The target is the protein component of bacterial ribonuclease P, the enzyme that trims the 5′ leader from precursor tRNAs. The site is a mostly helical, arginine-rich surface running from Arg67 to Glu84, together with Arg17 on a loop.

Target sequence: MAATGQRQAGRRGQRRRLSHSADFDRAFREGRSFATRHLVLHVFLRSEADAPADDPLAPRLGVSVGRRVGGAVERNRVKRLLREAFWMVAPSLPPTHDFVLVARSEAAELARAGGEQAFEQALRELVVEAGLSG

The starting design is a 72-residue minibinder that faces this site with a sheet and a helix.

Starting sequence: QLPAVAVLDDDGYLVFIYLGDLEEGSKDFPDYVEVETYYYRLENGTLRLVDTDRDIMPRSEAYELFEEFLNQ

In silico complex, binder last:
């Protein structure tokens, strides 16, 4: 039996997302924000009333990719890559928080150059800056 | 006749987007709609569904997204 050092992606059945614009607005206005050249991470500690019923501690993710990033197909791809990167990092994130990742215009170059792995690295840097690793 | 569009992205995914029923996406926010996205890859001559996603967005944003996909 191997207790392995495998990278632990968040399980797909546990990927929670922000489902209403009000959740995004709250994270933007009341959360803390941390930025790199490519991404902004908003972090909001949510109340018990907002907790997912089946996993009240689970993080939730919203992704925002504005028109400055590119055309719709490129924006869709960037959004998918950010979700994949987030859920690879998610096991190390604190419980009971909502997260919003905002792609800055420079995110398009990062996506083309390094794909999901590049976003994963950028997100890990933000997590360290935010003091969330641990 | 369902509103749907498909495009091949730079990673080789065949991406289908589908506009959901307005009534399902508009209970608390009447101008919002669901957009479902399906990602397929061609493996051994068969399209394999490899991921899905669902977004809630303003109706005007969803229609713009469809138009941009159609014009790709």
């Amino acid at each position: 039996m191997a207790a392995t050092g495998q990278r632990q992606a968040g399980r797909r059945g546990q990927r929670r997302r922000l489902s209403h614009s009000a959740d995004f607005d709250r994270a933007f206005r009341e959360g803390r924000s941390f930025a790199t050249r490519h991404l902004v991470l908003h972090v909001f500690l949510r109340s018990e009333a907002d907790a997912p019923a089946d996993d009240p501690l689970a993080p939730r993710l919203g992704v925002s990719v504005g028109r400055r990033v590119g055309g719709a197909v490129e924006r869709n791809r960037v959004k998918r890559l950010l979700r994949e990167a987030f859920w690879m990092v998610a096991p190390s994130l604190p419980p009971t928080h909502d997260f919003v990742l905002v792609a800055r215009s420079e995110a398009a170059e990062l996506a083309r150059a390094g794909g999901e792995q590049a976003f994963e690295q950028a997100l890990r840097e933000l997590v360290v800056e935010a003091g969330l690793s641990g | 006749q369902l509103p749907a569009v498909a495009v091949l992205d730079d990673d080789g995914y065949l991406v289908f987007i589908y506009l959901g029923d307005l009534e399902e996406g508009s209970k608390d926010f009447p101008d919002y709609v669901e957009v479902e996205t399906y990602y397929y890859r061609l493996e051994n001559g068969t399209l394999r569904l490899v991921d899905t996603d669902r977004d809630i967005m303003p109706r005007s944003e969803a229609y713009e997204l469809f138009e941009e996909f159609l014009n790709q």

All structures here are computed rather than measured, so read every effect on binding as a prediction. Each step modifies the incumbent, meaning the best design so far, and is compared with it.

## Step 1: Asp11Tyr, Tyr39Arg, Glu68Gln and Phe69Trp

The binder's loop residue Asp11 forms salt bridges with target Arg77 and Arg80, while Tyr39, on strand 3, hydrogen bonds to Asn76 and leans on Arg80. On the binder's helix, Glu68 engages target Ala72 and Arg75, and Phe69 rests against Ala72, Val73 and Asn76.

The predicted effect of this set on binding is a probable impairment. The variant cannot be placed reliably on the target, so its contacts are unknown. Removing two acids and adding an arginine plausibly suits this basic surface poorly, but no single substitution can be blamed. The starting design stays.

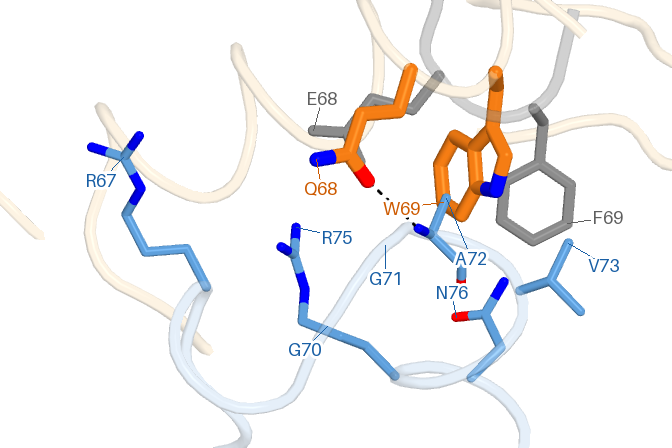
Glu68Gln and Phe69Trp near target Ala72, Val73, Arg75 and Asn76, with old side chains in gray, new ones in orange and target residues in blue. Each close-up shows one of several predicted models, with close polar atoms joined by dashes; the discussion ignores those that don't recur across predictions.

## Step 2: Glu68Gln

Now one of those substitutions comes alone. Binder Glu68 lies against target Ala72, accepts a hydrogen bond from its backbone and pairs with Arg75.

Glu68Gln may render the binder less potent than the incumbent, according to the prediction, and is dropped. Again there is no dependable bound structure. Glutamine has nearly the same shape as glutamate, so the charge probably matters: a carboxylate is a stronger acceptor for a backbone NH and is attracted by nearby arginines.

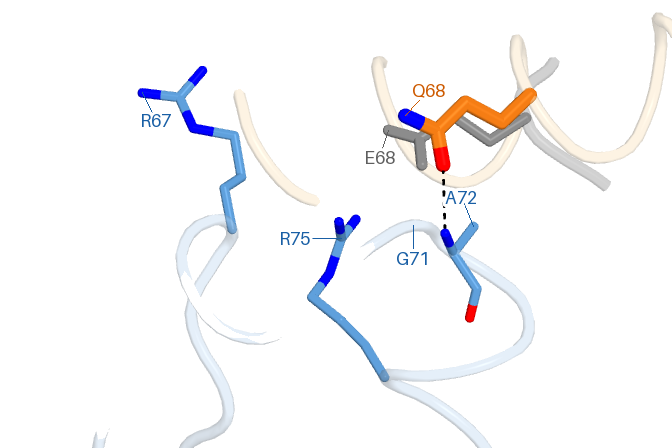
Glu68Gln beside target Arg67, Gly71, Ala72 and Arg75.

## Step 3: Leu65Met

Leu65, on the binder's helix, makes a nonpolar contact with target Ala72.

Introduced into the incumbent, Leu65Met produces no net change in predicted binding, so leucine stays. Methionine covers Ala72 too, and either hydrophobic side chain seems adequate. The salt bridge from binder Glu68 to target Arg75 disappears at no evident cost, which hints that this pairing alone does not explain step 2.

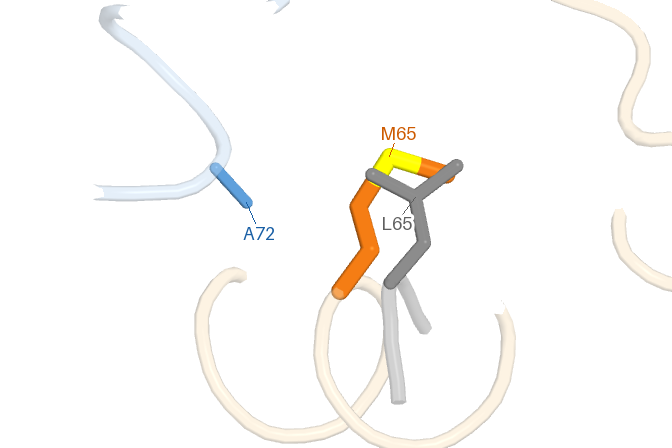
Leu65Met next to target Ala72.

## Step 4: Arg54Val

Binder Arg54, on strand 4, lies against target Arg17 and makes a backbone hydrogen bond with it.

The model's verdict on Arg54Val is essentially unaltered binding, and it is not kept. The binder shifts and the packing against Arg17 goes, but the hydrogen bond survives. A main-chain bond needs no particular side chain, which may be why the exchange is tolerated.

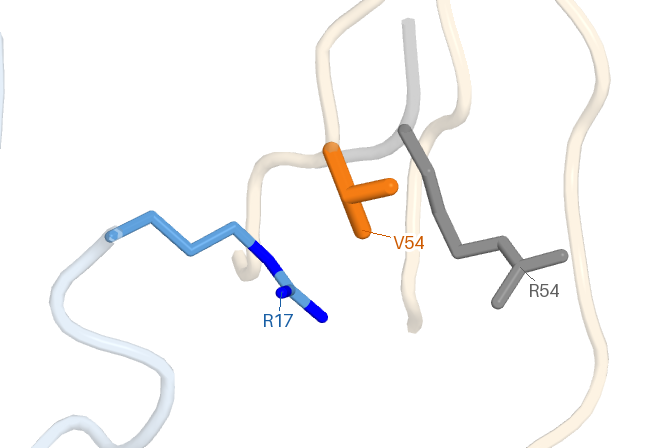
Arg54Val next to target Arg17.

## Step 5: Gln72Asn

Gln72, the binder's C-terminal residue, sits against target Val73.

The modeled complex suggests that Gln72Asn does not appreciably change binding, and the incumbent stands. Asparagine is one methylene shorter and only grazes Val73, so this terminal contact probably contributes little.

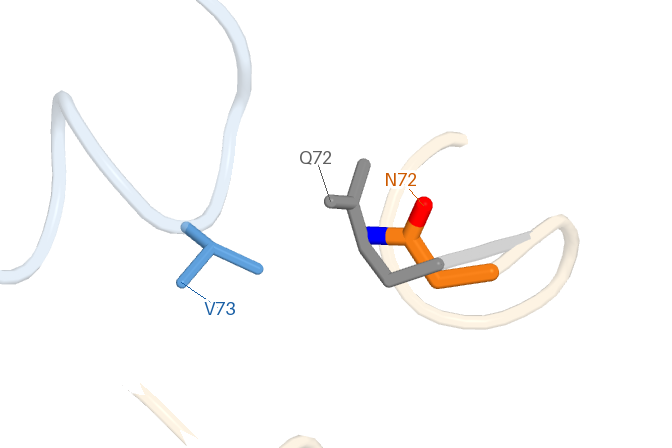
Gln72Asn near target Val73.

## Step 6: Val7Arg

Binder Val7, on strand 1, also touches target Val73, one small hydrophobic side chain against another.

After Val7Arg, the binder is predicted to bind more loosely, so valine stays. No trustworthy placement emerges. A long, positively charged side chain is presumably a poor partner for a nonpolar spot surrounded by arginines.

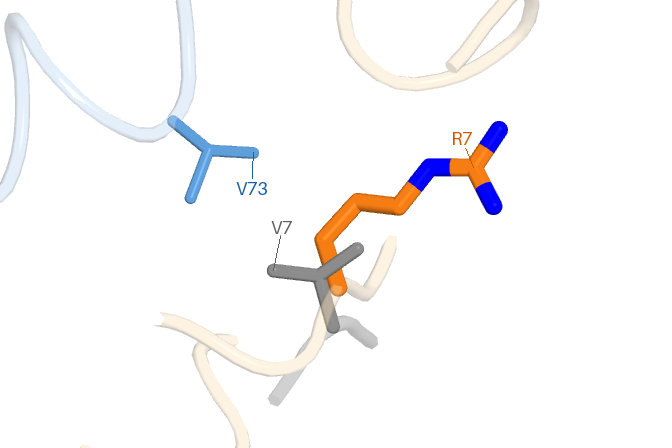
Val7Arg near target Val73.

## Step 7: Val5Ala

Val5 lies earlier on the binder's strand 1 and has no consistent contact with the target.

For Val5Ala, the prediction is a probable improvement in binding, and the variant becomes the incumbent. Alanine makes no consistent contact either, so the interface does not explain the gain. An indirect effect on the binder's own packing is possible, but that is conjecture.

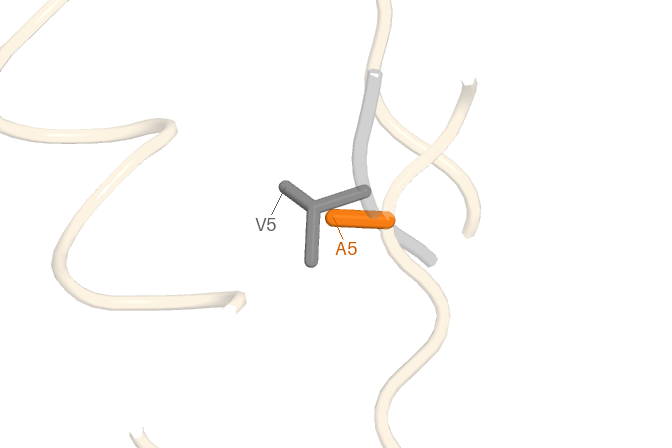
Val5Ala, with no target residue close enough to be drawn.

## Step 8: Asp9Phe, Tyr39Phe, Asp55Trp and Ile56Leu

In the new incumbent, Asp9 on strand 1 only brushes target Val73, Arg77 and Arg80. Binder Tyr39 still hydrogen bonds to Asn76 and contacts Arg80. On strand 4, Asp55 forms salt bridges with target Lys79 and Arg83, and Ile56 touches Ser19.

Together these substitutions may render the binder far less potent than the incumbent, by the model's estimate, and they are discarded. The bound arrangement is too uncertain to read. Two carboxylates give way to aromatic rings and a hydrogen-bonding hydroxyl is removed, any of which could hurt on such a polar site.

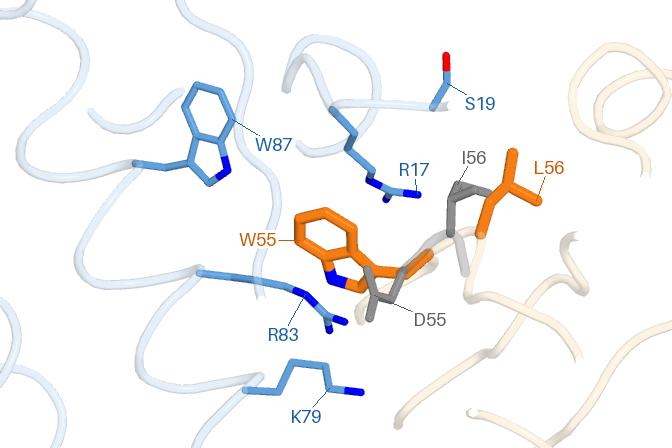
Asp55Trp and Ile56Leu near target Arg17, Ser19, Lys79, Arg83 and Trp87.

## Step 9: Asp9Leu

This step changes only binder Asp9, which lightly touches target Val73, Arg77 and Arg80 and, in the starting design, forms a salt bridge with Arg80.

Put into the incumbent, Asp9Leu produces a large loss in predicted binding and is rejected. The variant finds no convincing position on the target. Electrostatic attraction does not require tight packing, so an aspartate near these arginines may matter more than its light contacts suggest. That would also fit step 8, where phenylalanine removes the same charge.

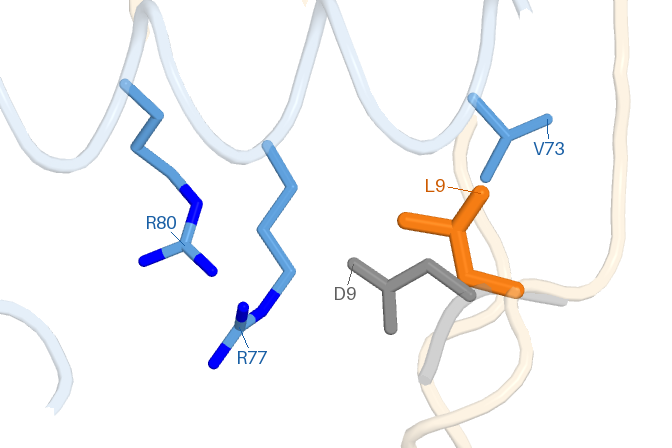
Asp9Leu, with the variant laid onto the earlier design's pose, near target Val73, Arg77 and Arg80.

## Step 10: Tyr39Asn

Binder Tyr39 reaches from strand 3 to hydrogen bond with target Asn76, and it lies against Arg80.

The model gives greatly improved binding for Tyr39Asn, which joins Val5Ala in the incumbent. Asn39 hydrogen bonds to both Asn76 and Arg80 while still packing against the arginine, and the binder settles into a different position. Binder Asp51 is no longer close to the like-charged target Glu84, and now forms salt bridges with Arg17 and Arg83 and touches Arg80. Binder Val7 loses its contact with Val73.

A compact amide can both donate and accept hydrogen bonds, and it probably lets the sheet seat itself in a way the bulky ring prevents. Much of the benefit may therefore come through Asp51.

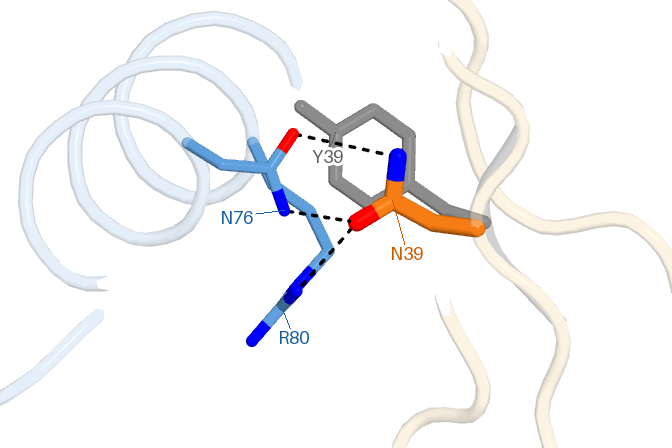
Tyr39Asn, with the old binder laid onto the new pose, beside target Asn76 and Arg80.

## Step 11: Thr37Val

Thr37, also on the binder's strand 3, makes only glancing contact with target Asn76.

The modeled complex suggests that Thr37Val leaves binding about where it is, and threonine stays for now. Valine skims Asn76 in the same way. The two residues share a branched shape, and the hydroxyl apparently adds little.

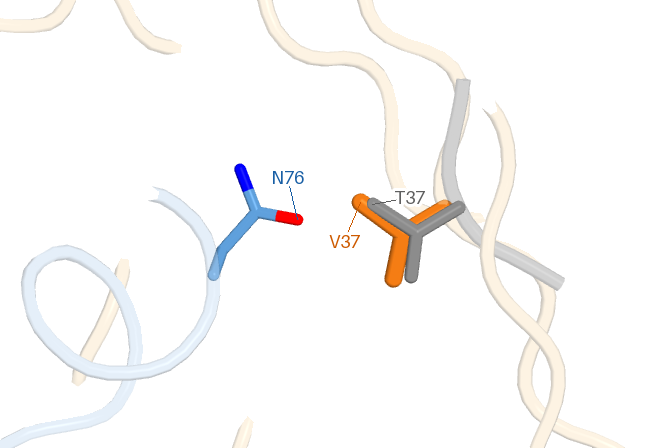
Thr37Val near target Asn76.

## Step 12: Tyr13Lys, Asp55Phe, Leu65Met and Glu68Asp

Binder Tyr13, on strand 2, lies against target Arg80, and Asp55 now barely reaches Lys79. Leu65 and Glu68 both contact target Ala72, with Glu68 also hydrogen bonding to its backbone.

After these substitutions, the binder is expected to bind far more loosely, and none is kept. No reliable complex is obtained. Leu65Met is neutral alone in an earlier background, which points toward the others without separating them. Lysine brings positive charge toward Arg80, phenylalanine removes an acid, and aspartate may be too short to reach the Ala72 backbone.

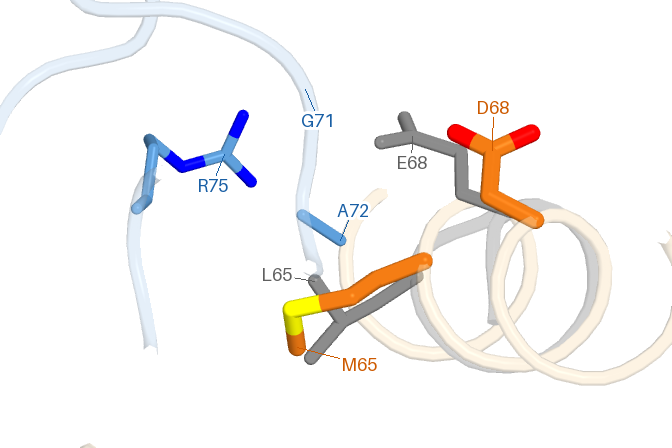
Glu68Asp and Leu65Met, with the variant laid onto the earlier design's pose, near target Gly71, Ala72 and Arg75.

## Step 13: Asp53Trp

Asp53, on the binder's strand 4, forms salt bridges with target Lys79 and Arg83 and packs against the latter.

The computed effect of Asp53Trp is a probable, and large, impairment of binding, so aspartate stays. Tryptophan spreads across target Asn76, Arg80 and Arg83 but cannot form salt bridges. The binder shifts, regaining the contact between its Val7 and target Val73, while its Asp51 loses hold of Arg17 and Arg80. The added packing seems to be poor compensation for the lost charge pairing.

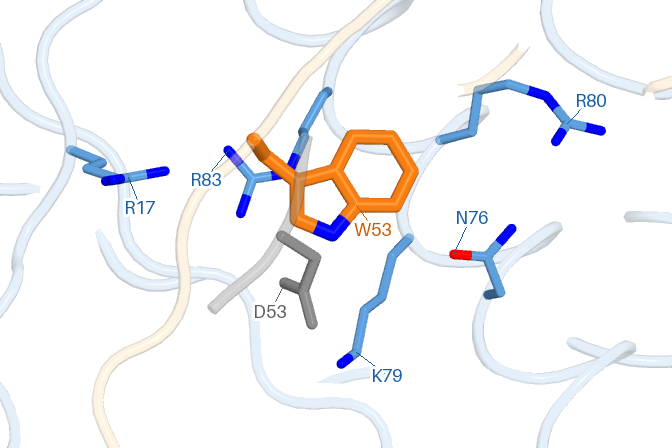
Asp53Trp among target Arg17, Asn76, Lys79, Arg80 and Arg83.

## Step 14: Asn39Ser

Binder Asn39 hydrogen bonds to target Asn76 and Arg80 and rests against the arginine.

Asn39Ser may render the binder less potent than the incumbent, the model indicates, and asparagine is retained. Serine hardly touches either partner, and the hydrogen bonds are gone. Being small and polar thus appears insufficient: tyrosine seems too bulky, serine too short, and asparagine about the length needed.

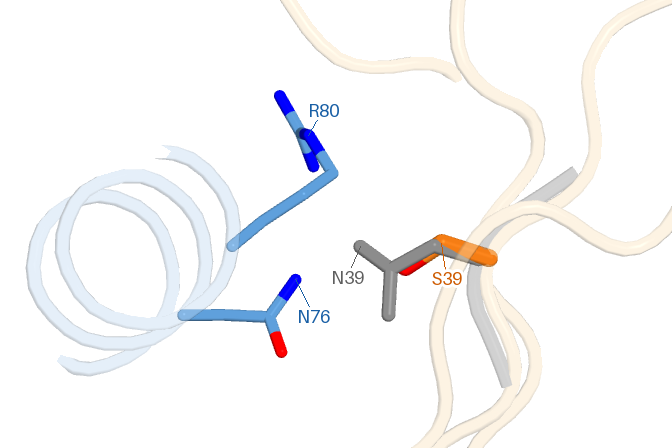
Asn39Ser near target Asn76 and Arg80.

## Step 15: Asp53Thr

This step returns to binder Asp53, the salt-bridge partner of target Lys79 and Arg83.

Introduced into the incumbent, Asp53Thr produces a large loss in modeled binding and is set aside. Threonine makes only faint contact with Arg17, Lys79 and Arg83, and neighboring binder Thr52 loses its backbone hydrogen bond to Arg83. Since a small neutral residue and a large one both fare badly, the missing carboxylate is the likeliest common cause.

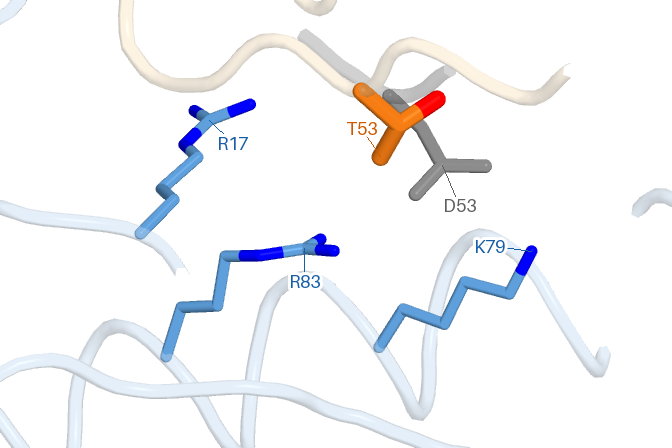
Asp53Thr near target Arg17, Lys79 and Arg83.

## Step 16: Asp10Pro, Thr37Val, Phe66Arg and Phe69Tyr

Binder Asp10, in a loop, and Phe66, on the helix, have no consistent target contacts. Thr37 grazes target Asn76, and Phe69 lies against Ala72, Val73 and Asn76.

Model output for the combination shows improved binding, and all four substitutions are carried forward. Pro10 and Arg66 have no consistent target contacts either, Val37 still grazes Asn76, and Tyr69 keeps Ala72 and Val73 but no longer packs against Asn76.

These contacts do not account for the gain. Proline might stiffen the loop, but no substitution can take the credit, and Thr37Val alone is neutral. The set also removes an acid and adds a base, suggesting that where a charge sits matters more than net charge.

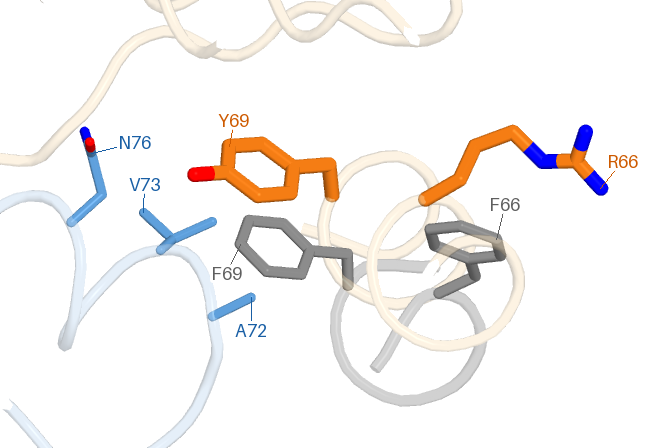
Phe69Tyr and Phe66Arg, shown with target Ala72, Val73 and Asn76.

## The resulting design

The best design overall is the one from step 16, carrying Val5Ala, Asp10Pro, Thr37Val, Tyr39Asn, Phe66Arg and Phe69Tyr. It is predicted to bind far better than the starting design, and its interface is modeled with confidence.

Final sequence: QLPAAAVLDPDGYLVFIYLGDLEEGSKDFPDYVEVEVYNYRLENGTLRLVDTDRDIMPRSEAYELREEYLNQ

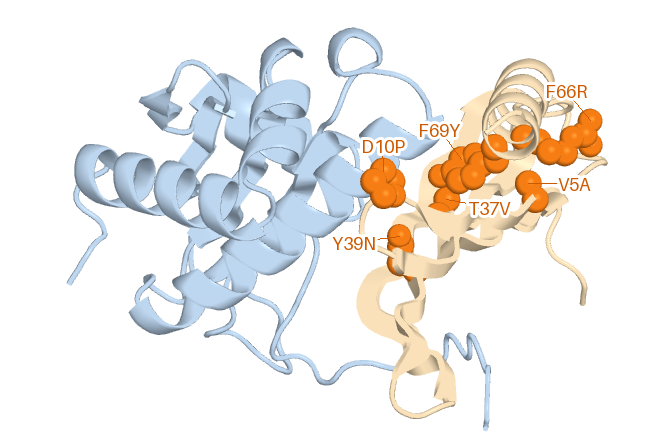
The whole final complex, with the target in pale blue, the binder in pale orange and side chains that differ from the start as orange spheres.

## What this target wants from a binder

The predictions favor carboxylates aimed at the target's basic residues. Binder Asp53 pairs with Lys79 and Arg83, Asp9 with Arg80, Asp11 with Arg77 and Arg80, Asp51 with Arg17 and Arg83, and Glu61 with Arg67. Single substitutions support the need for Asp9 and Asp53, while the case for the others rests mainly on their modeled contacts.

At binder position 39, the predictions favor asparagine, which links target Asn76 and Arg80, with binder Tyr13 also packing against that arginine. Position 68 does best with glutamate, bonded to the backbone of target Ala72. The nonpolar patch at Ala72 and Val73 suits leucine or methionine at binder position 65 and an aromatic ring at 69. Positions 37, 54 and 72 tolerate the substitutions tried.

The changes to avoid, on these predictions, are neutralizing binder positions 9, 53 or 68, putting arginine at 7, and giving 39 a side chain too bulky to sit close or too short to reach its partners.